# Designing a minibinder for the glycine cleavage system H protein

The starting design is a 75-residue minibinder that lays two helices against the glycine cleavage system H protein. All structures and outcomes described here come from computational prediction, and none from experiment.

Target sequence: MEKDLKFTTSHEWVRDNGDGTVTVGISDHAQGLLGDVVFVDLPEVDDEVTTGEGFSLVESVKAASDIYSPVTGVIVEINEELEDSPELVNEEPYESGWIARIKLSDSSELESLIPSDTYLESLDEE

Starting binder: PNVYALSPEELRLFIVEELMRAIREGDRERVRIYRRMLRILHRYRANADLSDPEDRRKFREAQIRIYELLQRMQQ

Structure prediction before any mutation:
């Protein structure tokens, strides 16, 4: 499952949907660091985002953490289920816990993201 | 609580504690309202650097909006 994903250094994952859009969420490592998620500040459909820009936020019992966009584009879908069930971020970070789908402005940005095995190796170092 | 006397972190903790209580009690309306307060804090950058006058003004705006929501909840 995760082996086809790409990652950022700030622990967002990216799934290339194959149609010019990507799905974005936070990694299992990130949800573990946050603890129990009680609120997700979802972006809005049609919001424009830029790589590295904070576009969403996760609030847990321990802390709040910005979610940074891994790509440049336009939000085309948000996971509205997280409004009532933010714990899906903890329970299914790569499945039901996704945050947003983004239509890419520049698909070459996917080449700059971290491959899954490189990302997992980096977690052991720090 | 006196919203205007709380630091950003104190206000966040107050809202999170009240949110957790509302969740345990199954009070969906209060859950919705406290989540909206958290959104206000984060969109106005309430955890930003309060030594910056602009961040102080944004935090004050968040406090005002959160206070208004708290008052309406008490009705």
């Amino acid at each position: 499952m995760e082996k086809d994903l790409k990652f950022t250094t700030s622990h967002e994952w990216v799934r290339d949907n194959g149609d010019g859009t990507v799905t974005v969420g936070i990694s299992d490592h990130a949800q573990g660091l946050l603890g129990d998620v009680v609120f997700v500040d979802l972006p809005e459909v049609d919001d424009e985002v830029t790589t590295g820009e904070g576009f969403s936020l996760v609030e847990s019992v321990k802390a709040a953490s910005d979610i940074y966009s891994p790509v440049t584009g336009v939000i085309v879908e948000i996971n509205e289920e997280l409004e009532d069930s933010p714990e899906l971020v903890n329970e299914e970070p790569y499945e039901s816990g996704w945050i947003a789908r983004i239509k890419l402005s520049d698909s070459s940005e996917l080449e700059s993201l971290i491959p899954s095995d490189t990302y997992l190796e980096s977690l052991d170092e720090e | 609580p006196n919203v205007y006397a709380l630091s950003p972190e104190e206000l966040r903790l107050f809202i999170v504690e009240e949110l957790m209580r509302a969740i345990r009690e199954g009070d969906r309306e209060r859950v919705r309202i406290y989540r909206r307060m958290l959104r206000i804090l984060h969109r106005y950058r309430a955890n930003a650097d309060l030594s910056d006058p602009e961040d102080r003004r944004k935090f004050r705006e968040a406090q005002i909006r959160i206070y208004e929501l708290l008052q309406r909840m008490q009705q």

The site is built largely from strands, where the target's hydrophobic V38, F39 and L57 lie beside its acidic D41 and E59. On binder helix 1, R12 forms a salt bridge with target E59 and touches A63. Binder L19 and M20 rest on target V38, and M20 also reaches V61.

On binder helix 2, R35 hydrogen-bonds to the backbone of target V38 and E83 while lying against F39 and P86. Binder L38 touches target F39 and E59, and binder R39 lies on target F39 and pairs with D41. Binder H42 meets target L57 and hydrogen-bonds to E59.

Every mutation is made in the binder. Each variant is compared with its parent, the best design up to that point.

## The strand surface from target L57 to V38

Computationally, the binder carrying H42Y binds favorably compared with its parent, the starting design. The tyrosine on helix 2 keeps the histidine's contact with target L57 and its hydrogen bond to E59, and adds contact with F39. Binder R12 and L38 no longer nestle against target E59. Tyrosine probably suits this mixed surface because its larger ring covers hydrophobic side chains while its hydroxyl can serve a carboxylate. H42Y is carried forward.

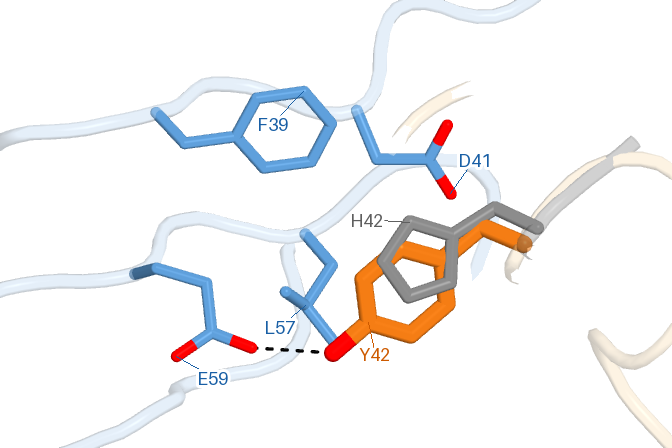
H42Y beside target F39, D41, L57 and E59, with the old binder laid onto the new pose; in the close-ups, old side chains are gray, new ones orange and target residues blue. Only one of the repeated predictions is pictured each time, with dashes for its possible hydrogen bonds; only those that persist from model to model count as bonds in the text.

Swapped into the parent, L19T/L38H is predicted to impair binding severely. Binder L19 on helix 1 rests on target V38, and L38 on helix 2 rests on target F39, but the variant cannot be placed reliably enough to read new contacts. Both replacements are more polar than leucine and may cover this hydrophobic patch poorly, although their effects cannot be separated. The parent stays.

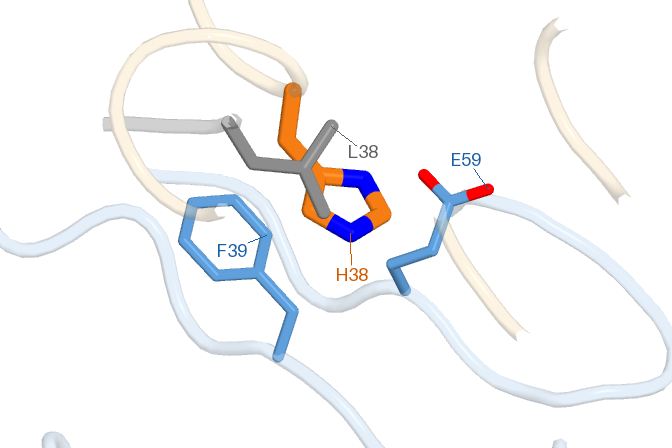
The L38H mutation, shown with target F39 and E59.

In the modelled complex, M20V is an affinity-enhancing change. In the parent, this helix 1 methionine lies against V61 in a target loop, whereas the shorter valine only grazes target V38 and V61. Lighter contact does not itself explain a gain, though a compact side chain might let the helix settle more easily. M20V joins H42Y in the parent.

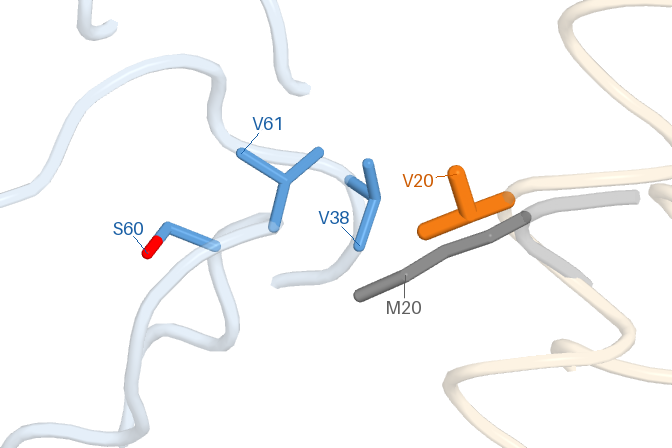
M20V, shown with target V38, S60 and V61.

## The acidic edge around target D41

Next comes R39K on helix 2, and the predicted call is little change in binding. The parent's arginine lies on target F39 and, in this model, forms a salt bridge with E83. Lysine keeps the F39 contact, pairs with target D41 instead and hydrogen-bonds to the backbone of target L42. Both residues offer a hydrocarbon stem and a positive tip, which probably makes them interchangeable here. The parent keeps arginine.

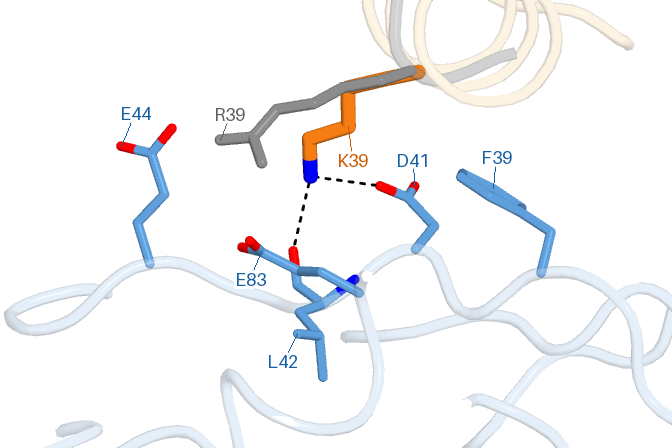
R39K, shown with target F39, D41, L42, E44 and E83.

For Y42N/R43D, the interface is predicted to bind far worse. In the parent, binder Y42 spans target F39, D41, L57 and E59, hydrogen-bonding to the last. Its helix 2 neighbor R43 forms salt bridges with target D41 and E44 and bonds to the backbone of target L42.

The variant yields no trustworthy arrangement on the target. Asparagine removes a broad ring, and aspartate brings negative charge toward an acidic edge. Either or both could be responsible, and neither is retained.

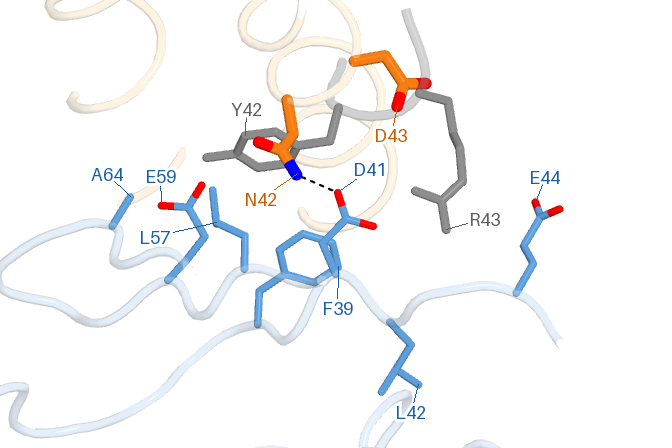
Y42N/R43D, shown with target F39, D41, L42, E44, L57, E59 and A64.

## Side chains facing target V38 and F39

In the L38F variant, the computed association with the target is much weaker than in the parent. Leucine at this helix 2 position touches target F39, while phenylalanine touches both F39 and E59. The contacts alone do not account for the loss. One possibility is that the ring sits awkwardly beside the carboxylate in this parent, so the extra contact is not a useful one. Leucine stays.

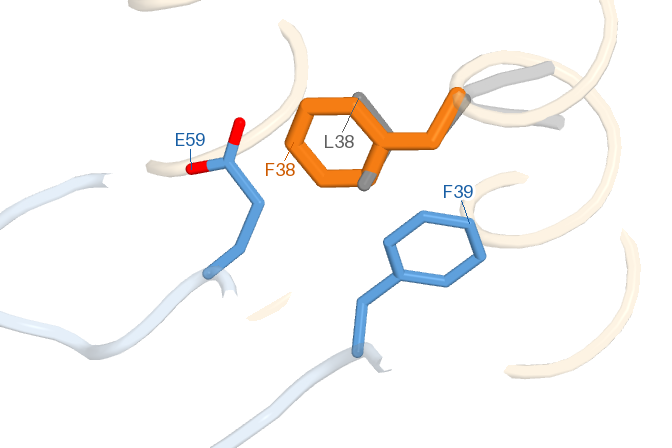
L38F, shown with target F39 and E59.

Computationally, the binder carrying L19V binds unfavorably compared with the parent. Both side chains meet target V38 from helix 1, so the contact partner is unchanged. Valine is shorter and branches closer to the backbone, and it may cover V38 less fully or support the helix less well. The same reasoning could apply to threonine in the earlier double mutant. L19 is retained.

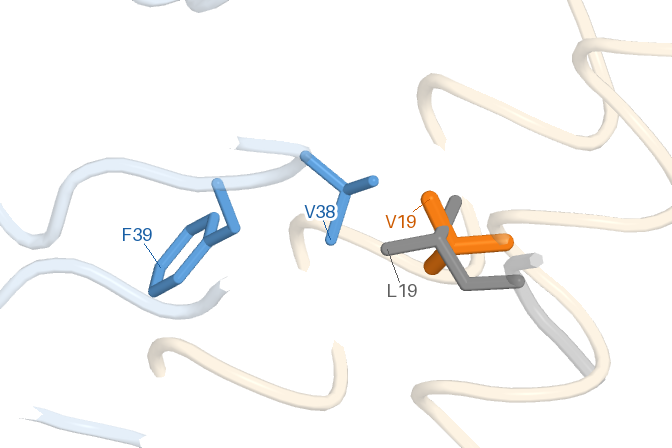
L19V, shown with target V38 and F39.

Introduced into the parent, L38E is expected to impair binding severely. Binder L38 lies against target F39, and with glutamate in its place the model finds no dependable binding position. A carboxylate is a poor cover for a phenyl ring and would also sit near target E59, so lost hydrophobic contact and charge repulsion are both plausible causes. The mutation is dropped.

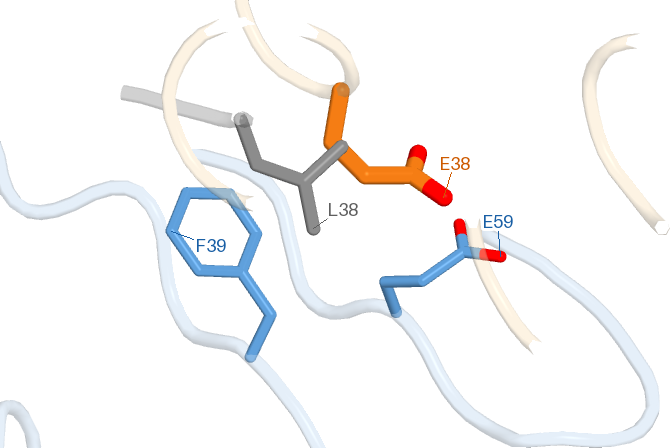
L38E, shown with target F39 and E59.

For the predicted complex, R35M is a strongly affinity-reducing change. This helix 2 arginine lies along target F39 and P86 and hydrogen-bonds to the backbone of target V38. How the methionine variant sits is uncertain. Methionine can mimic arginine's hydrocarbon stem but lacks its charged, hydrogen-bonding head, which suggests that the head helps hold the binder in place. R35 remains.

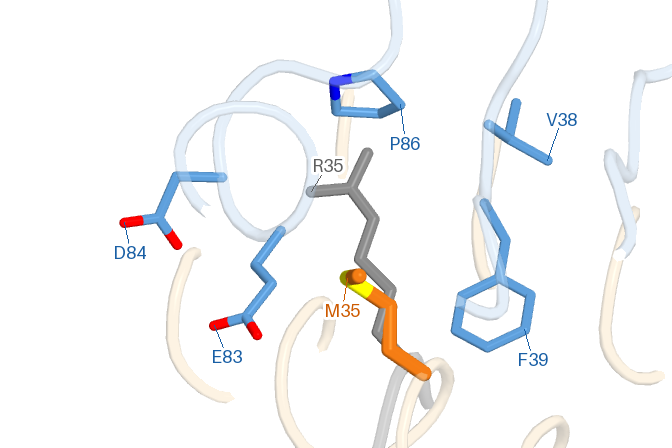
R35M, shown with target V38, F39, E83, D84 and P86.

## Along both helices and into the binder's loop

The predicted call for L41Y is enhanced binding. Neither leucine nor tyrosine at this helix 2 position makes a consistent contact with the target, so the interface contacts offer no explanation. An indirect effect on the binder's own packing is possible. L41Y is carried forward alongside M20V and H42Y.

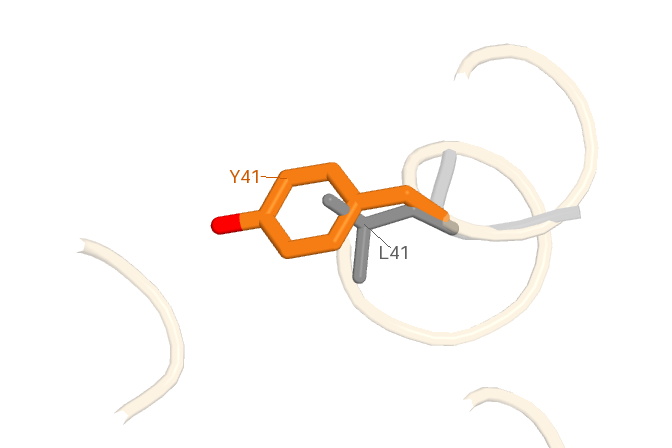
L41Y, with no target residue near enough to be drawn.

With L38F made in this updated parent, the modelled interface binds worse. As before, binder L38 touches target F39, and phenylalanine extends the contact to E59. The penalty is plain, though smaller than in the earlier parent, and again the added contact brings no benefit on its own. Leucine is kept.

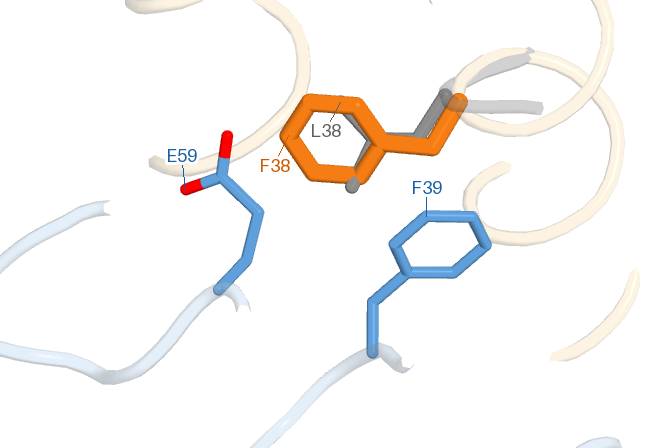
L38F in the parent carrying L41Y, shown with target F39 and E59.

In the E25R/R39K variant, predicted binding is about as strong as in the parent. Position 25 on helix 1 has no lasting target contact as either glutamate or arginine. At binder position 39, lysine preserves the contact with target F39, the salt bridge with D41 and the bond to the L42 backbone, but lacks the bridge to E44 that arginine makes in this parent.

Binder R43 also loses its links to target D41 and the L42 backbone. The polar network along this edge appears able to rearrange at little cost. Neither mutation is adopted.

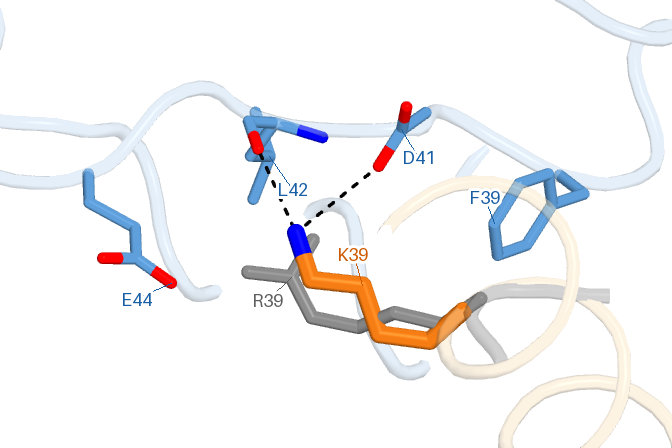
The R39K mutation, shown with target F39, D41, L42 and E44.

Computationally, the binder carrying L13I binds comparably to the parent. Neither side chain at this helix 1 position steadily engages the target. Exchanging similar hydrophobic residues outside the contact surface probably disturbs little, and the parent is unchanged.

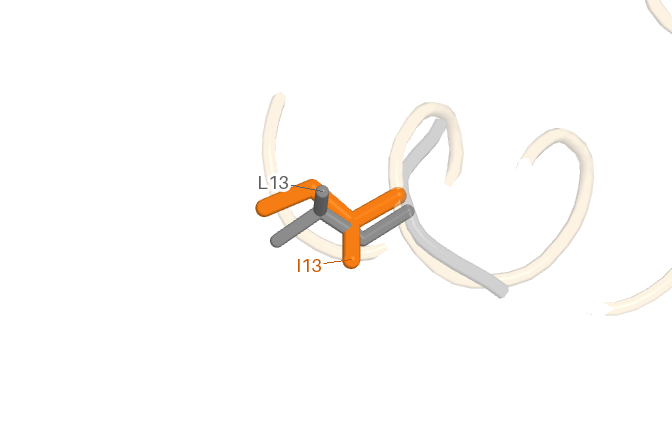
L13I, with no target residue close enough to appear.

Placed in the parent, A46R makes no clear difference to predicted binding. The alanine, in a loop after helix 2, has no regular target contact. Arginine reaches out to form a salt bridge with target D41, hydrogen-bond to the F55 backbone and touch S56, and binder V16 gains contact with target E59.

However, binder R43 loses its bridge to target D41 and its bond to the L42 backbone. One arginine seems to take over from another, which could explain why new contacts bring no net gain. Alanine stays.

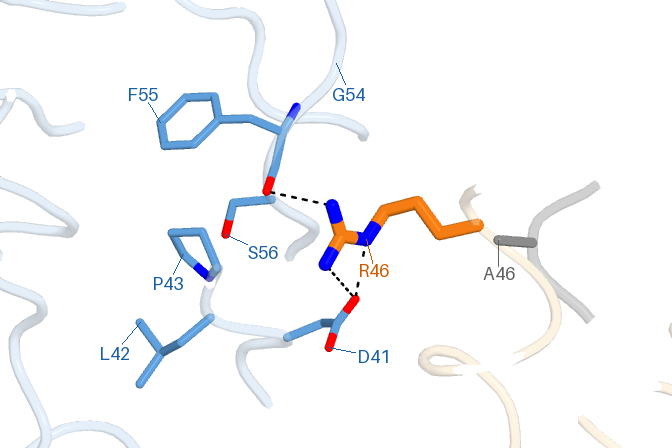
A46R, shown with target D41, L42, P43, G54, F55 and S56.

## Around target E59 and F39

In the modelled complex, V16K/L38F is an affinity-enhancing change. Binder V16 on helix 1 only brushes target E59, whereas lysine forms a salt bridge with it and hydrogen-bonds to the backbone of target S60 and A63. Binder F38 again touches target F39 and E59, where leucine touches only F39.

Because L38F alone is unfavorable in this same parent, the comparison points to K16 as the source of the turnaround. Its long, positive side chain plausibly satisfies the carboxylate and nearby backbone oxygens together. V16K is not tested alone, so it is unknown whether F38 helps in its presence or is merely tolerated. Both mutations are carried forward.

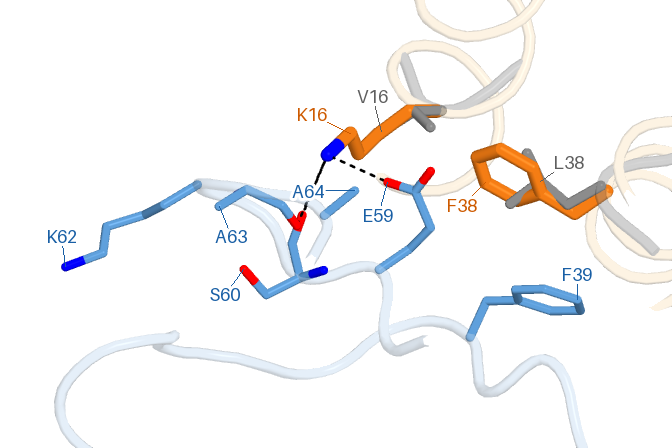
V16K/L38F, shown with target F39, E59, S60, K62, A63 and A64.

For R39K in the new parent, the predicted call is essentially unchanged binding. Here both arginine and lysine simply lie against target F39, with no salt bridge. This fits the earlier variants at this position, where shifting polar partners make little difference and the F39 contact persists. Arginine is retained.

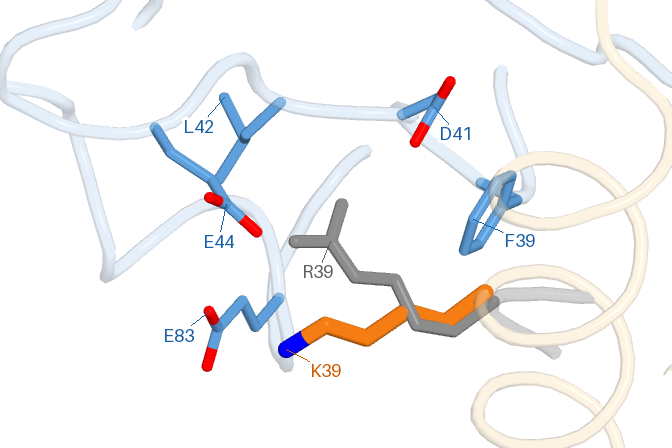
R39K in the parent carrying V16K/L38F, shown with target F39, D41, L42, E44 and E83.

## What the target asks of a binder

The best design overall carries V16K/M20V/L38F/L41Y/H42Y. It is predicted to bind far better than the starting design, and its interface is modelled with confidence.

Final binder: PNVYALSPEELRLFIKEELVRAIREGDRERVRIYRRMFRIYYRYRANADLSDPEDRRKFREAQIRIYELLQRMQQ

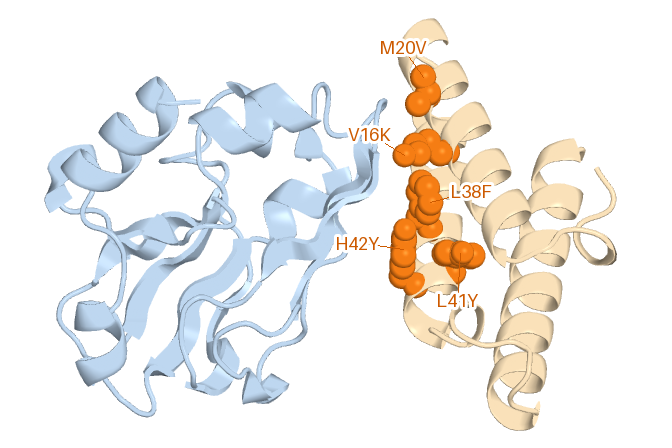
The whole final complex, with the target pale blue, the binder pale orange and side chains that differ from the start as orange spheres.

The predictions favor hydrophobic cover over target V38 and F39, bordered by hydrogen-bond donors and positive charge. Binder L19 and I23 cover target V38, with leucine preferred to valine at 19. Binder position 35 favors arginine, which in the final model lies along target F39 and P86 and bonds to the backbone of V38 and D84. Position 42 favors tyrosine, whose ring spans the strand surface while its hydroxyl can bond to target E59.

Target E59 is also met by binder R12 and K16. Binder position 38 does well with leucine, or with phenylalanine when K16 accompanies it. Position 39 accepts arginine or lysine against target F39, and binder R43 pairs with target E44. Valine at 20 and tyrosine at 41 are favored too, for reasons the contacts leave open.

The predictions argue against an acid at binder position 38, phenylalanine there without K16, a shortened side chain at 19 and methionine at 35. They also disfavor the pairs L19T/L38H and Y42N/R43D. Adding another positive residue near target D41 offers little when it only replaces an existing partner.